# Nanobody design against an Entamoeba histolytica vacuolar protein sorting protein

A tyrosine on a beta strand, with an isoleucine, an arginine and a lysine nearby, marked the site on the target, a vacuolar protein sorting protein from Entamoeba histolytica. None of these binders was made or assayed; all structures and outcomes were computed.

Target sequence: MNDTPHQFIPIIKIISQSQKYQDDDIVKLCENYGKVGRIKALPQQENHYYISFETVEYAHAAFYGLKENKDLIVCRP

Starting nanobody: QVQLVESGGGSVQAGGSLRLSCAASGNTFSLNAMGWFRQAPGKEREGVAALLTKIGTTYYADSVKGRFTVSLDNAKNTVYLQMNSLKPEDTALYYCAAMDIGFNSLELLQIFAQYWGQGTQVTVSA

Predicted starting complex, target first:
Amino acid sequence: MNDTPHQFIPIIKIISQSQKYQDDDIVKLCENYGKVGRIKALPQQENHYYISFETVEYAHAAFYGLKENKDLIVCRP
Amino acid sequence: QVQLVESGGGSVQAGGSLRLSCAASGNTFSLNAMGWFRQAPGKEREGVAALLTKIGTTYYADSVKGRFTVSLDNAKNTVYLQMNSLKPEDTALYYCAAMDIGFNSLELLQIFAQYWGQGTQVTVSA
Repeated sequence: MNDTPHQFIPIIKIISQSQKYQDDDIVKLCENYGKVGRIKALPQQENHYYISFETVEYAHAAFYGLKENKDLIVCRP
Repeated sequence: QVQLVESGGGSVQAGGSLRLSCAASGNTFSLNAMGWFRQAPGKEREGVAALLTKIGTTYYADSVKGRFTVSLDNAKNTVYLQMNSLKPEDTALYYCAAMDIGFNSLELLQIFAQYWGQGTQVTVSA
């Protein structure tokens, strides 16, 4: 497969479709894929988060791993 | 730690030009992003222009495209903002920001920036 790692940045976007997730819950889900740097909730967009990881490879793993979670929409920013 | 110091602000008439400078000092090798934001009285801070320090890719707000140019002098660890064809709506306090990770939009740089300067005032009179 010749796919390059997407976008070359260590950041993903997550939209939580469940009100049961708080910031800490999103971090914990992301930590399964590698060390998380920062989480930022977006102003004026409830349940929208940007999460940075220590490396692009961790963000890549989280992007594909978390897409399997039906409570989340996972995007590249 | 990185420190950012802006300079070059001032007052000009509409149609004029200014060049802002942001000198970075400290552990500047760790930086991957630098850029400019501005805040006018009563408004939210907004992204103006930024670049990826290692590869040179640039990003601009639509309102400044064609008028402003962001650039980096690696030897001086200084990012510049050349502002041409200035308008009164460009009046704002201009801030330099930087961080150790890459980005692909001014929104992401604003959200994740680790270092901010004190700001330099730009005033454009009609």

Residues were numbered sequentially along each chain, not by an antibody scheme. The starting binder engaged through CDR3. Its Ile101 lay against target Pro10 and Ile11, and its Asn104 against Ile9, with a hydrogen bond to the Pro77 backbone. Binder Leu108, Ile111 and Phe112 gathered around target Tyr50, while Gln114 met target Arg38.

## Trial 1: phenylalanine 112 to methionine

Changing phenylalanine 112 to methionine in CDR3 increased predicted affinity. The ring had covered target Ile11, Arg38, Lys40, Tyr50 and Ser52. Methionine kept only the Lys40 packing but added a backbone hydrogen bond to Arg38, perhaps because its flexibility let the main chain settle. This variant became the parent sequence, the basis for further changes.

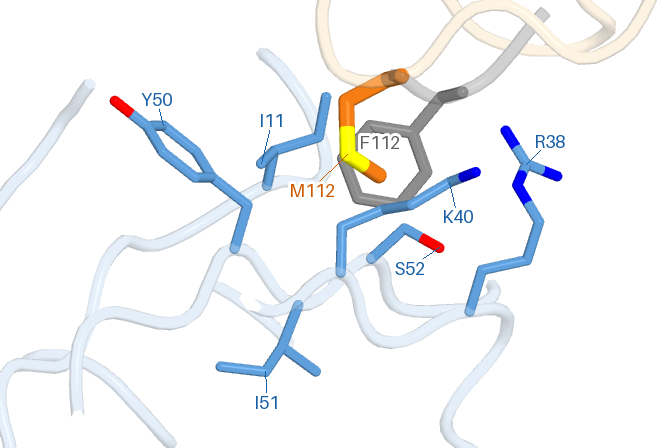
Phenylalanine 112 (gray) to methionine (orange), with target residues including Arg38, Lys40 and Tyr50 in blue. In every panel, a dashed line is a polar contact in that particular model; the description keeps to bonds found in a majority of the models.

## Trial 2: glycine 102 to lysine

Glycine 102 to lysine, in CDR3, left predicted affinity about the same. Glycine had grazed target Ile9 and Ile11, and the long, positive lysine merely brushed these and Pro10. It was not kept.

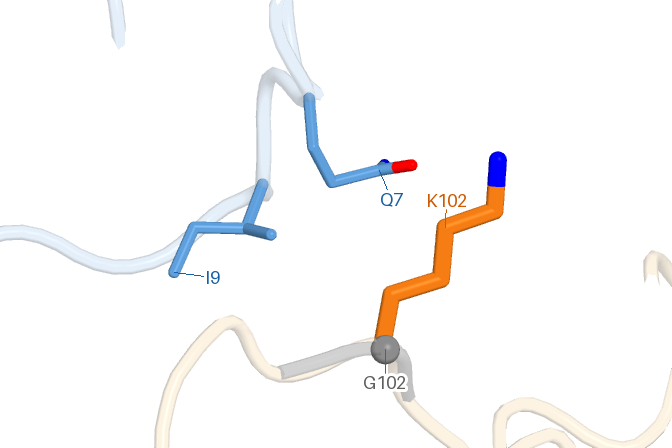
Glycine 102 to lysine, beside target Gln7 and Ile9.

## Trial 3: leucine 52 to asparagine, glycine 102 to aspartate

With leucine 52 to asparagine in CDR2 and glycine 102 to aspartate, the modelled interface improved. Asp102 rested against target Ile9, which glycine had only skimmed, while neither residue at binder position 52 held a contact. Their contributions could not be separated, and both entered the parent sequence.

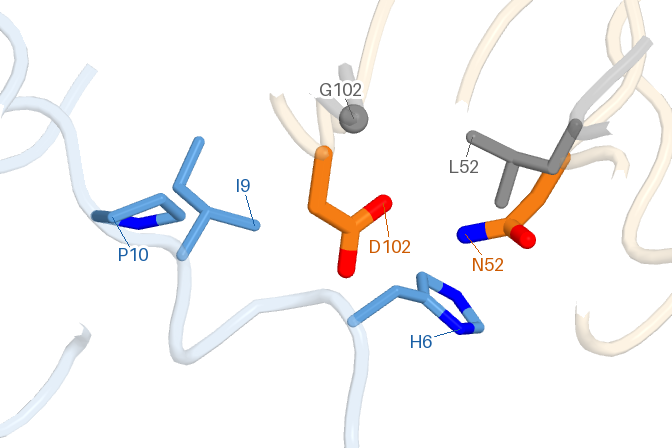
Glycine 102 to aspartate and leucine 52 to asparagine, with target His6, Ile9 and Pro10.

## Trial 4: alanine 33 to glycine

The predicted effect of alanine 33 to glycine, in CDR1, was positive, and the change was kept. Neither residue engaged the target, so removing the methyl group may have let CDR3 shift. Binder Ile101 and Met112 gained packing against target Arg38, Asp102 moved from target Ile9 to Pro10, and Asn104 lost its hydrogen bond to Pro77.

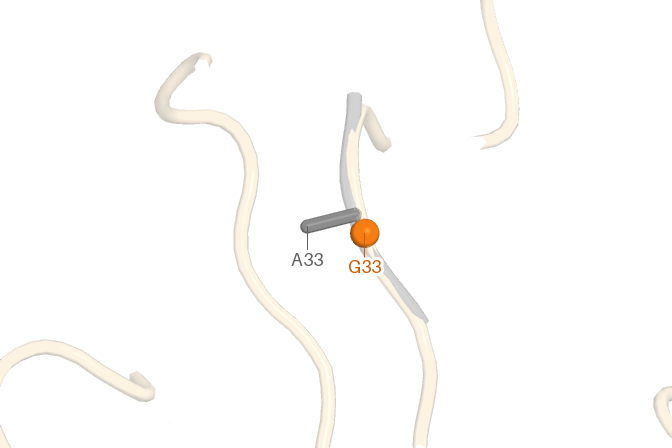
Alanine 33 to glycine, with no target residue near enough to draw.

## Trial 5: asparagine 52 to glycine

Asparagine 52 to glycine was expected to reduce affinity and was dropped. This CDR2 position still had no lasting target contact. Elsewhere, binder Met112 lost its packing against Arg38, although Ile101 regained target Pro10 and Asn104 its bond to Pro77. Glycine may have loosened support for CDR3.

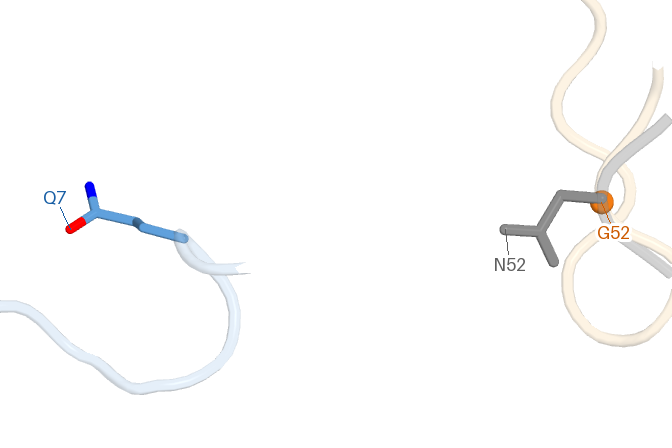
Asparagine 52 to glycine, with target Gln7.

## Trial 6: asparagine 104 to aspartate

Changing asparagine 104 to aspartate in CDR3 decreased predicted affinity. Both residues lay against target Ile9, so the contacts did not explain the loss, though a charge beside that nonpolar side chain may have been costly. The parent sequence kept Asn104.

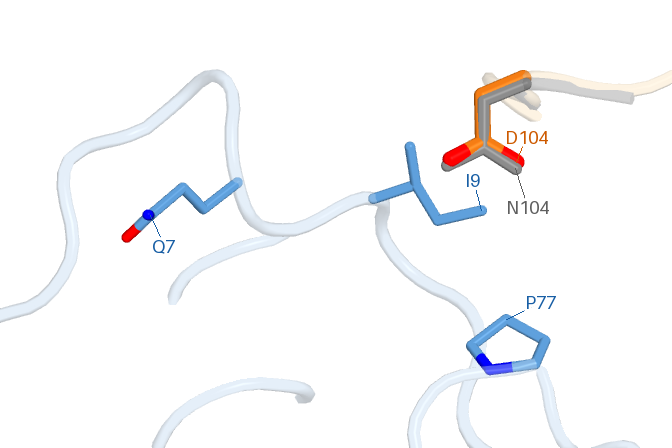
Asparagine 104 to aspartate, among target Gln7, Ile9 and Pro77.

## Trial 7: methionine 112 to glutamate

Methionine 112 to glutamate made the nanobody far less likely to bind, by the model, and was discarded. Methionine had leaned on target Arg38 and Lys40, but the variant could not be placed reliably. Despite their positive tips, those residues may have offered mainly their hydrocarbon stems, poor partners for a carboxylate.

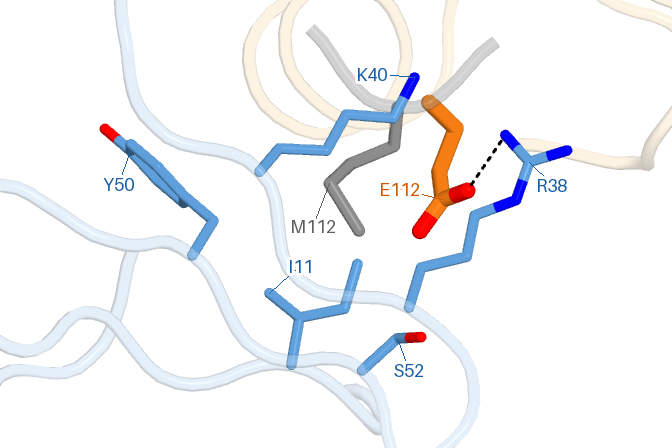
Methionine 112 to glutamate, with target Arg38, Lys40 and Tyr50.

## Trial 8: tyrosine 59 to aspartate, phenylalanine 103 to isoleucine

Together, tyrosine 59 to aspartate in CDR2 and phenylalanine 103 to isoleucine in CDR3 sharply decreased predicted affinity. Position 59 had no stable contact either way, and position 103 lost a glancing touch on target Ile9. Target Arg38 gained a salt bridge to binder Asp100 but lost a hydrogen bond to the binder's Ala113 backbone. Either aromatic ring might have braced the loops, and both were retained.

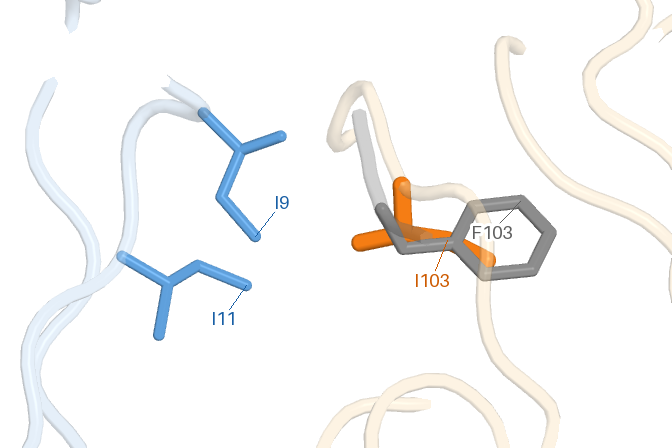
Phenylalanine 103 to isoleucine, near target Ile9 and Ile11.

## Trial 9: aspartate 102 to glutamine

Aspartate 102 to glutamine had a strongly negative predicted effect. Glutamine kept target Pro10 and added Ile9, and binder Asn104 recovered its bond to Pro77, so the contacts did not account for the decline. Aspartate's shorter reach or its charge may have suited this loop better, and it stayed.

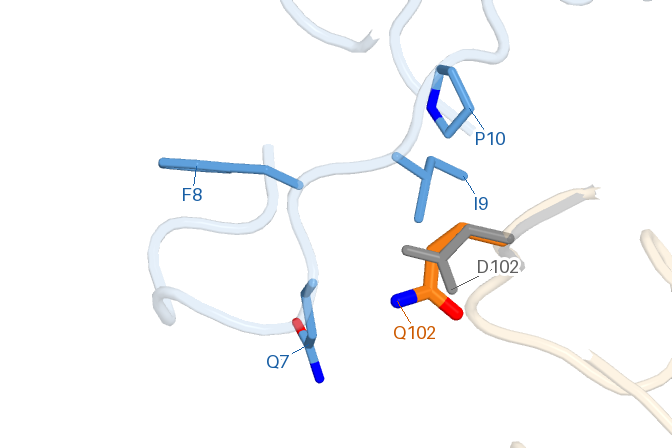
Aspartate 102 to glutamine, alongside target Gln7, Phe8, Ile9 and Pro10.

## Trial 10: asparagine 104 to leucine, methionine 112 to aspartate

Pairing asparagine 104 to leucine with methionine 112 to aspartate was expected to reduce affinity greatly. Asn104 had touched target Ile9, and Met112 had met Arg38 and Lys40; the variant had no dependable binding geometry. This echoed the earlier acid at 112, although leucine could also have contributed. Neither change was kept.

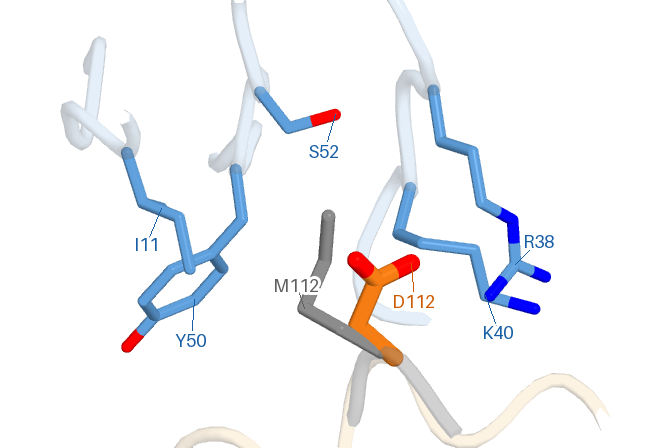
Methionine 112 to aspartate, laid onto the earlier design's pose, with target Arg38, Lys40 and Tyr50.

## Trial 11: aspartate 102 to glutamate, leucine 108 to valine

After aspartate 102 to glutamate and leucine 108 to valine, both in CDR3, the modelled interface deteriorated. Glutamate traded target Pro10 for Ile9. The shorter valine held Tyr50 and Pro77 but no longer reached Ile11, possibly leaving a hydrophobic gap. Binder Ile101 exchanged target Ser52 for Pro10. New hydrogen bonds, from binder Glu44 to target Gln44 and binder Glu107 to target Tyr50, did not compensate, and the parent sequence stood.

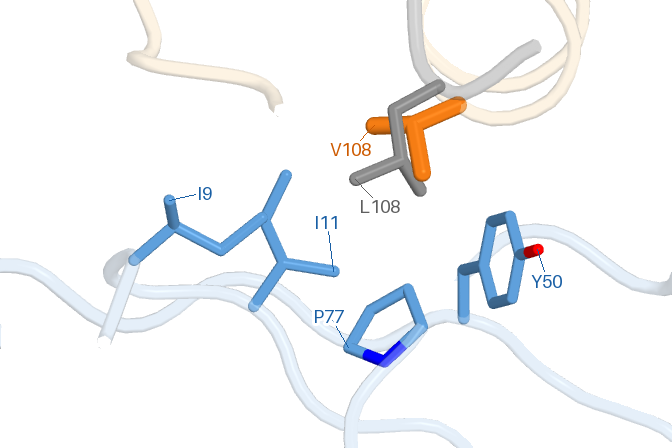
Leucine 108 to valine, with target Ile9, Ile11, Tyr50 and Pro77.

## Trial 12: threonine 57 to isoleucine, methionine 112 to phenylalanine

Threonine 57 to isoleucine in CDR2, combined with methionine 112 to phenylalanine, was expected to enhance affinity. The restored ring covered target Ile11, Arg38, Lys40, Tyr50 and Ser52, this time with the backbone hydrogen bond to Arg38 as well, though binder Ala113 lost its own. Ile57 brushed target His6, unlike threonine, and binder Asn104 also settled against His6. Having both broad packing and the bond at 112 may have helped, but neither change was tested alone in this background. Both joined the parent sequence.

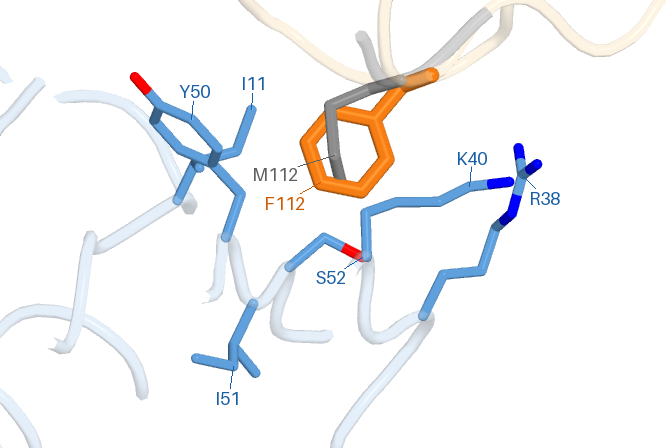
Methionine 112 to phenylalanine, with target Ile11, Arg38, Lys40, Tyr50 and Ser52.

## Trial 13: asparagine 104 to tryptophan, leucine 108 to valine

With asparagine 104 to tryptophan and leucine 108 to valine, predicted affinity decreased steeply. Asn104 had hydrogen-bonded to the target's His6 backbone, and Leu108 had spanned target Ile11, Tyr50 and Pro77. No trustworthy pose emerged, so crowding by tryptophan and lost reach at 108 remained conjectures. The pair was rejected.

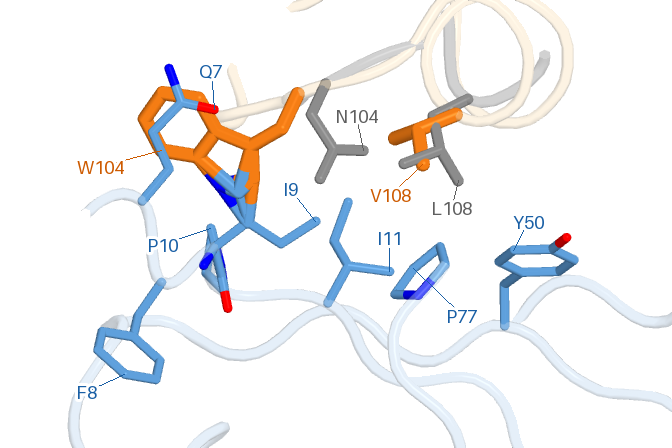
Asparagine 104 to tryptophan and leucine 108 to valine, with target Ile9, Ile11, Tyr50 and Pro77.

## Trial 14: asparagine 32 to tyrosine

The predicted effect of asparagine 32 to tyrosine, in CDR1, was roughly neutral. Neither the amide nor the larger ring made a persistent target contact, and the parent sequence was unchanged.

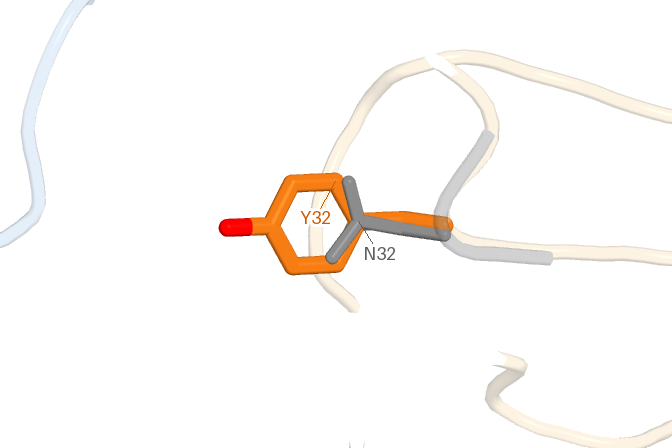
Asparagine 32 to tyrosine, with no target residue close enough to show.

## Trial 15: aspartate 102 to glutamate, asparagine 104 to leucine

Aspartate 102 to glutamate plus asparagine 104 to leucine made binding much less likely, by the model. Both original residues had packed against and hydrogen-bonded to target His6. Glutamate only skimmed target Ile9, Pro10 and Ile11, while leucine, whose side chain cannot hydrogen-bond, kept just Ile9. Binder Ile55 also lost His6, and Ile101 lost Ser52. Releasing His6 plausibly drove the decline, and neither change was adopted.

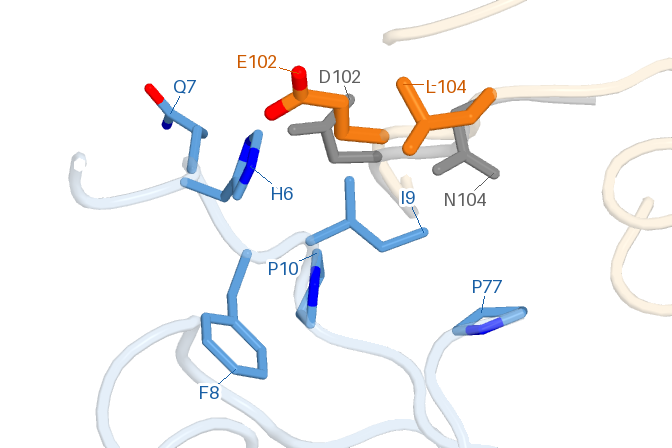
Aspartate 102 to glutamate and asparagine 104 to leucine, with target His6, Ile9 and Pro10.

## Trial 16: leucine 106 to isoleucine

Leucine 106 to isoleucine, in CDR3, left predicted affinity essentially level. Neither isomer held onto the target, although binder Ile57 came to rest against target His6. The change was not carried forward.

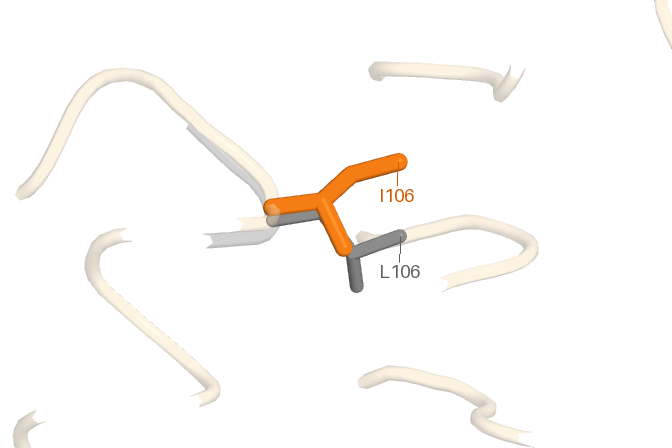
Leucine 106 to isoleucine, with no target residue within drawing range.

## The final design and what the predictions favored

The best design came from trial 12, with a confidently modelled interface and much higher predicted affinity than the start. It carried alanine 33 to glycine, leucine 52 to asparagine, threonine 57 to isoleucine and glycine 102 to aspartate.

Final nanobody: QVQLVESGGGSVQAGGSLRLSCAASGNTFSLNGMGWFRQAPGKEREGVAALNTKIGITYYADSVKGRFTVSLDNAKNTVYLQMNSLKPEDTALYYCAAMDIDFNSLELLQIFAQYWGQGTQVTVSA

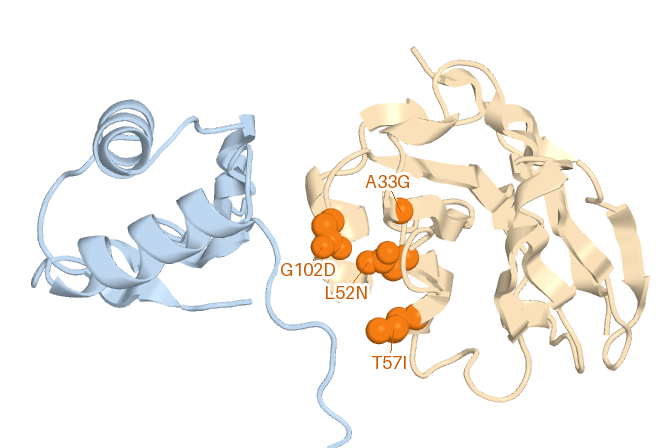
The final complex, with the target pale blue, the binder pale orange and side chains differing from the start as orange spheres.

The predictions favored hydrophobic CDR3 side chains over the target's strands: Ile101 on Ile11 and Ser52, Leu108 on Ile11 and Tyr50, and Ile111 on Lys40 and Tyr50. Position 112 suited a large nonpolar residue, methionine or phenylalanine depending on context, with a backbone hydrogen bond to target Arg38, which binder Gln114 also flanked.

At the target loop from His6 to Pro10, they favored short polar side chains, with binder Asp102 and Asn104 hydrogen-bonding to His6 and Ile55 packing alongside. Away from direct contact, glycine was preferred to alanine at binder position 33, and asparagine to glycine at 52.

The predictions argued against acids at 104 or 112 and glutamine at 102. Glutamate at 102, large hydrophobic residues at 104, valine at 108 and removal of the rings at 59 and 103 also looked unfavorable, though these were tested only in paired changes.